Q: How does this antibody Fv sit on its target, the Arabidopsis protein-tyrosine-phosphatase MKP1?

Target: ECSKVADHIYVGGDAVAKDKSILKNNGITHILNCVGFICPEYFKSDFCYRSLWLQDSPSEDITSILYDVFDYFEDVREQSGRIFVHCCQGVSRSTSLVIAYLMWREGQSFDDAFQYVKSARGIADPNMGFACQLLQCQKRVHA

Starting design: VH: EVQLVESGGGLVQPGRSLRLSCTASGFTFSRSWMDWVRQAPGKGLEWVAEIRNSKDSYATYYAESVKGRFTISRDDSKSIVYLQMNSLRTEDTALYYCARLFYNDWYMDVWGKGTTVTVSS VL: DIQMTQSPSSVSASVGDRVTITCRASQSVSSYLNWYQQKPGKAPKLLIYYASNLQSGVPSRFSGSGSGTDFTLTISSLQPEDFASYFCQQGYSTPLTFGGGTKVEME

Computed backbone of the complex, before any changes:
């Protein structure tokens, strides 16, 4: 399922990532592939891809890449594009990045951003390490 | 005020090389995707090549008919896109347009006047 | 590759006529279909994007419709400056491909 979780941001799993018609019907222009070691760039010439290599592990450090991800989301928004963010199931890695973005962009607390994303995508469930990392960095991204 | 101006066309023999240039002005060139499209005499339009911006690692794509022979490149500091055409064939004879691609809906909203390439012996 | 077939290849018309040009794709292109006008000796000019959206500065007598495989460009009341060639182009899949064109000429 392809979920619209913000004005220009969509989230899903690998099943959506490999379905060009779903992506095109949602007006997707850019794809952020969180799992480049597992999922290839299925339609490289038809979209603008960026790949990350995140494991769904509490020990995976996502805070070091957040501002690069924010910059990318902002570049897509400024170009009036739509970005599809995916991992394998669209549950933890992809949703964690969107939650962080909403915290930064909208000034939301982790809890509010998580609830916002979860209302749009009910299976959103960052792993404990990602949740802890986002809670710990909340003051810094709000600065 | 947005403008694209192509240059570098001419008459060349088959097997030779030619380099086209397209100078852009009036927009933020470094953020744009740029394409080449050609039109053979009395014929329709054929997409040739595309180069994207730095955010997409300057990715390049080519029509099958020119892959391996043509190379698209850009110089963001000069706002110029290039098309290096090697191993030219008579079927490459065409008016070559430079165009700005709008990635949302994949249309070309700005076109240059074109530069003519004639390949004949 | 997605083949784009335009018809008719030419049409003779008078000022004031309603002109309809069709474009058919070999497979669905959703609504990623654009229309261009090209006058002799000039570069193409964008008229319609995403099947039905009128580009800024294009007169309202131009309209586009369709989705999937079948698309139509309509000129509701032909004007002297509309005698030109018209091309469709799909933006769904690389390589981008154009229709063969339709020449609208004075009867």
């Amino acid at each position: 399922e392809c979920s619209k979780v913000a004005d220009h941001i969509y989230v899903g799993g690998d099943a959506v990532a490999k379905d060009k018609s779903i992506l095109k019907n949602n007006g997707i222009t850019h794809i952020l592939n969180c799992v480049g070691f597992i999922c290839p760039e299925y339609f490289k010439s038809d979209f603008c891809y960026r790949s990350l290599w995140l494991q769904d592990s509490p020990s995976e450090d996502i805070t070091s890449i957040l501002y690069d991800v924010f910059d990318y989301f902002e570049d897509v928004r400024e170009q009036s594009g739509r970005i599809f963010v995916h991992c394998c199931q669209g549950v933890s890695r992809s949703t964690s990045l969107v939650i962080a973005y909403l915290m930064w962009r909208e000034g939301q607390s982790f809890d509010d951003a998580f609830q916002y994303v979860k209302s749009a995508r009910g299976i959103a469930d960052p792993n404990m390490g990602f949740a802890c990392q986002l809670l710990q960095c909340q003051k810094r991204v709000h600065a | 005020e947005v403008q694209l101006v192509e240059s570098g066309g001419g008459l060349v023999q088959p097997g030779r090389s030619l380099r086209l240039s397209c100078t852009a002005s009036g927009f933020t060139f470094s953020r744009s995707w740029m394409d080449w499209v050609r039109q053979a005499p009395g014929k329709g339009l054929e997409w040739v090549a595309e180069i994207r911006n730095s955010k997409d690692s300057y990715a390049t794509y080519y029509a099958e008919s020119v892959k391996g022979r043509f190379t698209i490149s850009r110089d963001d500091s000069k706002s110029i896109v290039y098309l290096q055409m090697n191993s030219l064939r008579t079927e490459d004879t065409a008016l070559y347009y430079c165009a700005r691609l709008f990635y949302n809906d994949w249309y070309m909203d700005v076109w240059g006047k074109g530069t003519t390439v004639t390949v004949s012996s | 590759d997605i083949q784009m077939t335009q018809s008719p290849s030419s049409v003779s018309a008078s000022v004031g006529d309603r002109v309809t040009i069709t474009c058919r794709a070999s497979q669905s292109v959703s609504s990623y279909l654009n229309w261009y006008q090209q006058k002799p000796g000039k570069a193409p000019k964008l008229l319609i994007y995403y099947a039905s959206n009128l580009q800024s500065g294009v007169p309202s007598r131009f309209s586009g419709s369709g989705s999937g495989t079948d698309f139509t460009l309509t000129i509701s009341s032909l004007q002297p400056e509309d005698f030109a060639s018209y091309f469709c182009q799909q933006g769904y899949s690389t390589p981008l491909t154009f229709g063969g064109g339709t020449k609208v000429e004075m009867e």

A: With each chain numbered sequentially, VH Arg52, VH Tyr61 and VL Thr94 hydrogen-bond to the target backbone between Lys44 and Phe47. VH Tyr103 lies against target Thr29, His30 and Gln79, while VL Tyr32 and Tyr92 meet target Lys24. All structures and outcomes here are predictions, untested by experiment.

Q: What happens with VH D56E and D105E plus VL G91A?

A: The candidate ranks worse, so the start remains the parent. Originally, VH Asp56 rests on target Cys48, VH Asp105 has no stable contact, and VL Gly91 grazes target Lys24. The mutant cannot be placed reliably, leaving the cause unclear.

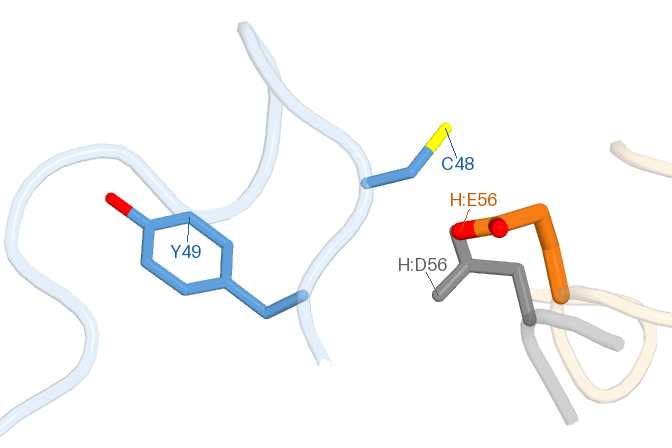
VH D56E is shown with the old side chain gray, the new one orange, and target Cys48 and Tyr49 blue. In every panel, a dashed line is a polar contact in that particular model; the text follows the consensus of the predictions, so the two can differ.

Q: What about VH K55N and N104L?

A: Predicted affinity is about unchanged, and the parent stays. VH Asn55 trades salt bridges to target Asp71 and Asp75 for packing on Asp75. VH Leu104 touches target Thr29 and Ser80, but its side chain cannot hydrogen-bond. A new bond from VL Tyr92 to the target Ser21 backbone may compensate.

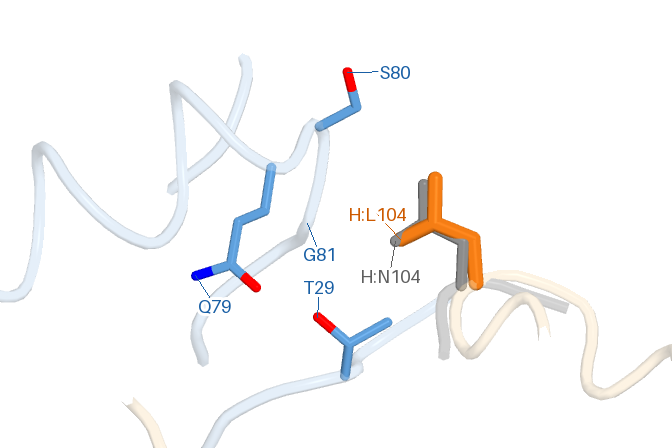
VH N104L is shown with target Thr29, Gln79 and Ser80.

Q: And VH R31Y, D56E and D105E?

A: Predicted affinity increases, making this the parent. VH position 31 loses its salt bridge to target Glu78, Glu56 still rests on target Cys48, and Glu105 has no lasting partner. These contacts do not explain the gain. Both glutamates also appear in the first candidate, casting suspicion on VL G91A there.

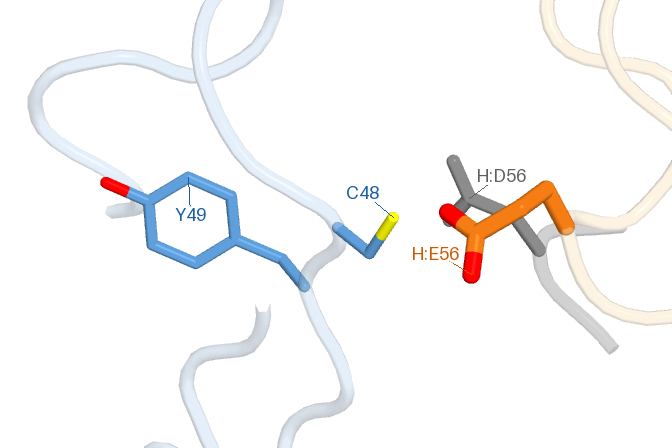
VH D56E appears with target Cys48 and Tyr49.

Q: How do VH Y31G, E56Y and A59Y fare?

A: The modelled interaction gets much weaker, and they are dropped. Of the replaced residues, only VH Glu56 steadily touches the target. A bulky ring may fit poorly there, but there is no dependable pose to check.

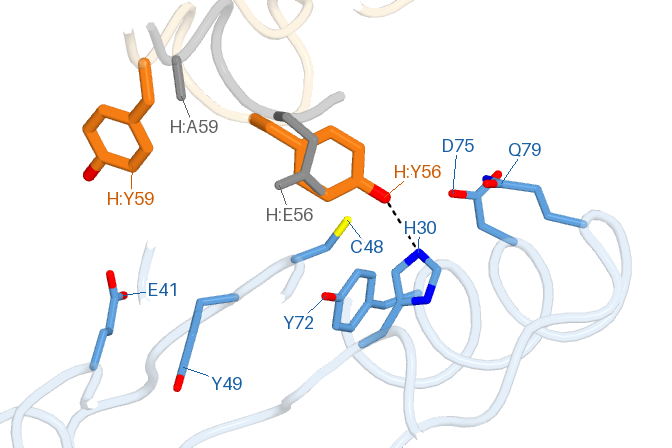
VH E56Y and A59Y appear with target residues including Glu41, Cys48 and Tyr49.

Q: What of VH R52I, E56Y and Y103T with VL S30N?

A: This ranks far worse and is discarded. In the parent, VH Arg52 bonds to the target backbone, VH Tyr103 to target Gln79, and VL Ser30 to target Asn25. Isoleucine lacks arginine's hydrogen-bond donors and threonine covers less surface than tyrosine. Either could matter, though the new placement is uncertain.

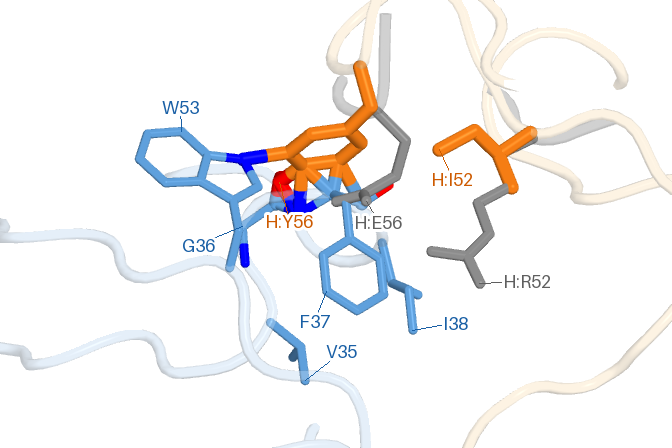
VH E56Y and R52I appear with target Phe37, Ile38 and Trp53, the old binder overlaid on the new pose.

Q: And VH E56R and N104Q with VL S30E, S93E and T94K?

A: Predicted affinity is far lower, so the parent stands. The replaced VL residues hydrogen-bond to target Asn25, Lys20, Ser45 and Asp46, and long charged side chains may not fit where small hydroxyl-bearing ones do. Without a trustworthy pose, the VH mutations remain equally suspect.

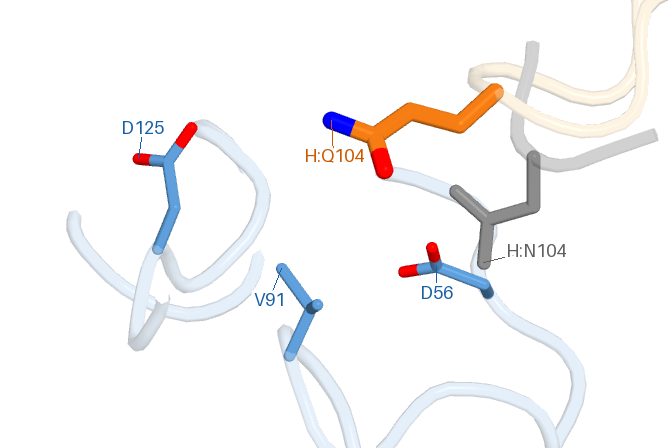
VH N104Q appears with target Asp56, Val91 and Asp125, the old binder overlaid on the new pose.

Q: What follows from VH Y31G, S54K, A59Y and N104H with VL Y50W?

A: This is expected to be a much stronger binder and becomes the parent. Unlike alanine, VH Tyr59 reaches target Lys44, adding packing and a hydrogen bond. VH His104 keeps the contacts with target Thr29 and Gln79, and lies against Ser80 instead of bonding to it. VL Trp50 brushes target Lys24, while VH Gly31 and Lys54 hold no contact.

VH Tyr59 is a plausible contributor, though no mutation is isolated. Its presence here with Gly31 also points to VH E56Y as the earlier liability.

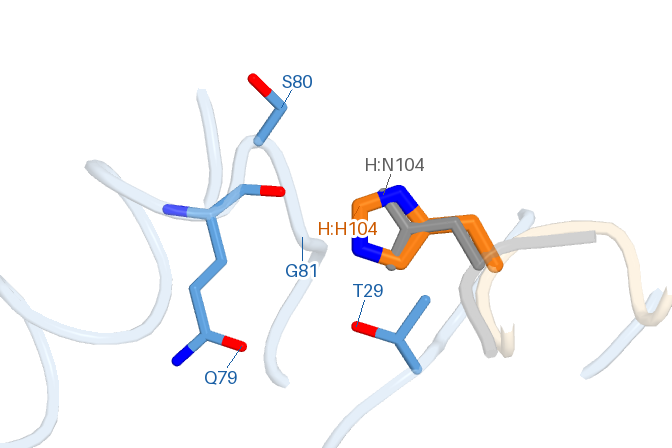
VH N104H is shown with target Thr29, Gln79 and Ser80.

Q: What does VL S31Y do alone?

A: Predicted affinity decreases, and the parent is kept. Where serine has no stable contact, tyrosine only skims target Lys24 and Gly27. VH Tyr59 loses target Lys44 and VH Tyr103 loses target Thr29, which may outweigh new packing on target His30 and Gln79.

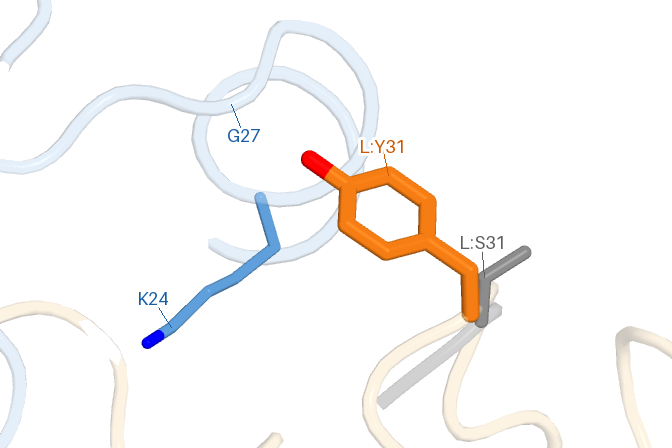
VL S31Y is shown with target Lys24 and Gly27.

Q: And VL S31Y together with W50Y?

A: The pair ranks slightly better and is carried forward. Tryptophan's faint contact with target Lys24 goes, and neither tyrosine steadily engages the target. VL Tyr31 thus does better alongside Tyr50 than Trp50, perhaps through reduced crowding.

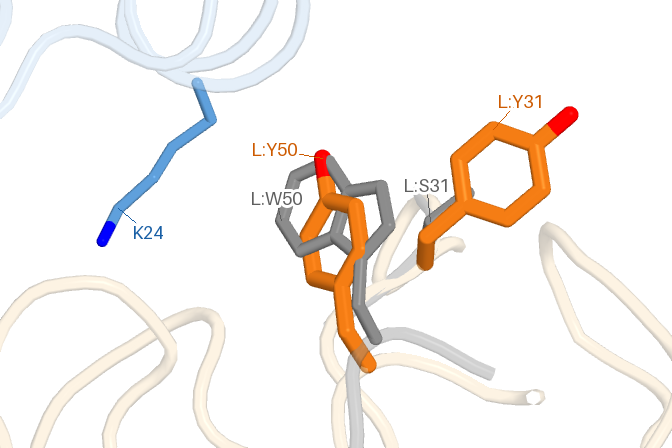
VL W50Y and S31Y appear with target Lys24.

Q: What about VH Y61W and VL S28D?

A: The ranking hardly moves, so neither is adopted. VH Trp61 preserves packing on target Lys44 and Ser45 without tyrosine's hydrogen bond, and VL position 28 stays unengaged. VH Lys55 loses its salt bridge, while VL Tyr92 gains a bond to target Ser21.

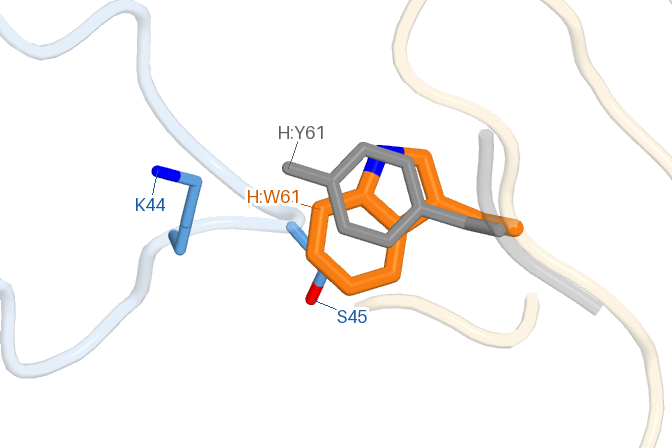
VH Y61W is shown with target Lys44 and Ser45.

Q: And VH Y61W with VL S30T?

A: Predicted affinity is again similar, leaving the parent in place. The tryptophan packs as before, but VL Thr30 lacks serine's bond to target Asn25. Hydrogen bonds to target Lys24 and the Asp75 salt bridge also go, possibly offset by gains at target Ser21 and Ser45.

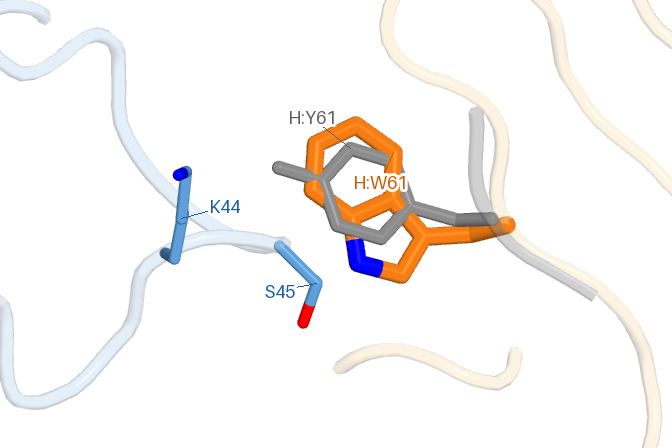
VH Y61W appears with target Lys44 and Ser45.

Q: How does VH S57Y do with VL Y31S and T94W?

A: The modelled interaction gets far weaker, and the candidate is set aside. VH Tyr57 newly engages target Arg50, and VL position 31 remains free. However, VL Trp94 loses threonine's side-chain hydrogen bonds to target Ser45 and Asp46, and VH Arg52 and Tyr59 each lose a contact with target Lys44.

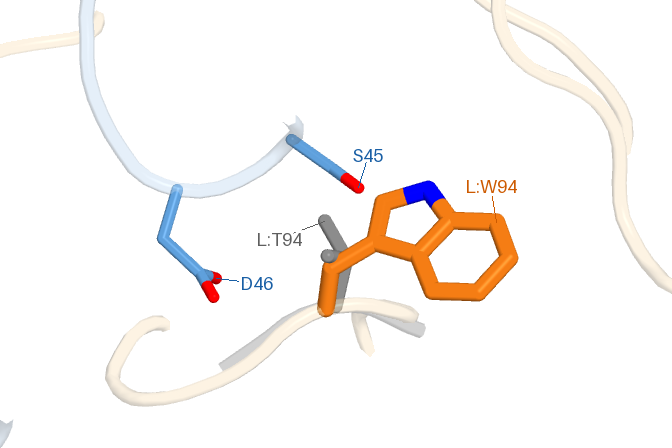
VL T94W is shown with target Ser45 and Asp46.

Q: What if VH S57Y comes with VL Y31S and Y50D?

A: It ranks about level with the parent, which stays. VH Tyr57 again bonds to target Arg50, and neither VL position holds a contact before or after. Sharing two mutations with the previous candidate, this suggests that VL T94W drives that large drop.

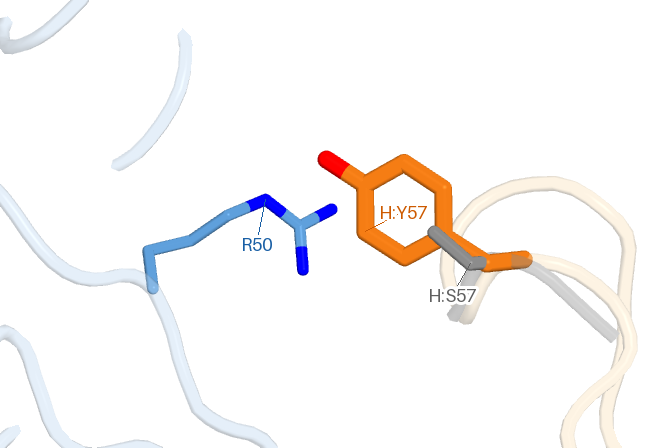
VH S57Y is shown with target Arg50.

Q: And VH W106N with VL S30H?

A: This is expected to be a weaker binder and is not kept. The smaller VH Asn106 gives up packing on target Asp46 and only grazes Lys24. VL His30 touches target Asn25 without serine's hydrogen bond. Either loss could contribute, as could reduced packing on target Lys44 and Thr29.

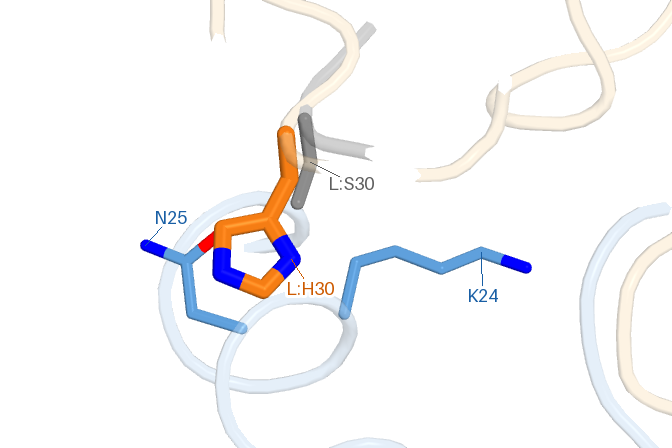
VL S30H is shown with target Lys24 and Asn25.

Q: Which design ranks best overall?

A: The one from VL S31Y with W50Y, whose predicted affinity is far higher than the start's. Its net mutations are VH R31G, S54K, D56E, A59Y, N104H and D105E, plus VL S31Y.

Final design: VH: EVQLVESGGGLVQPGRSLRLSCTASGFTFSGSWMDWVRQAPGKGLEWVAEIRNKKESYYTYYAESVKGRFTISRDDSKSIVYLQMNSLRTEDTALYYCARLFYHEWYMDVWGKGTTVTVSS VL: DIQMTQSPSSVSASVGDRVTITCRASQSVSYYLNWYQQKPGKAPKLLIYYASNLQSGVPSRFSGSGSGTDFTLTISSLQPEDFASYFCQQGYSTPLTFGGGTKVEME

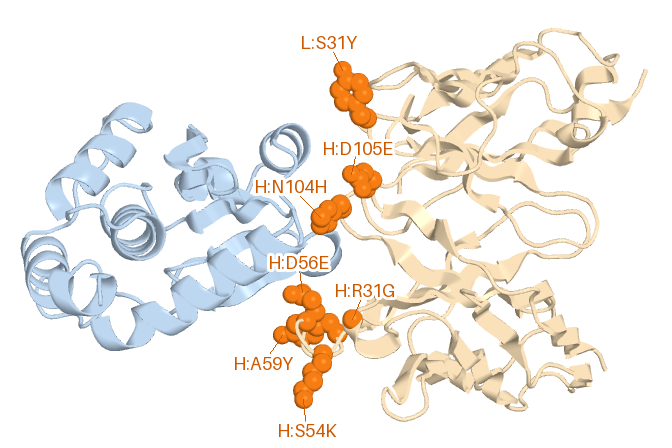
The final complex shows the target pale blue, the binder pale orange, and side chains differing from the start as orange spheres.

Q: What does this target want from a binder?

A: The predictions favor hydrogen bonds and aromatic packing along target Lys44 to Cys48, supplied by VH Arg52, the small hydroxyl-bearing VL Thr94, and rings at VH 33, 59, 61 and 106. VH Tyr103 and His104 cover target Thr29 and Gln79. VL Tyr32 and Tyr92 hold target Lys24, flanked by bonds from VL Ser30 and Ser93.

Salt bridges appear dispensable, and VH 61 tolerates tryptophan. Although inferred from combined mutations, the likely things to avoid are large side chains at VL 94, tyrosine or arginine at VH 56, and shrinking VH Arg52, Tyr103 or Trp106. The predictions also disfavor pairing VL Tyr31 with Trp50.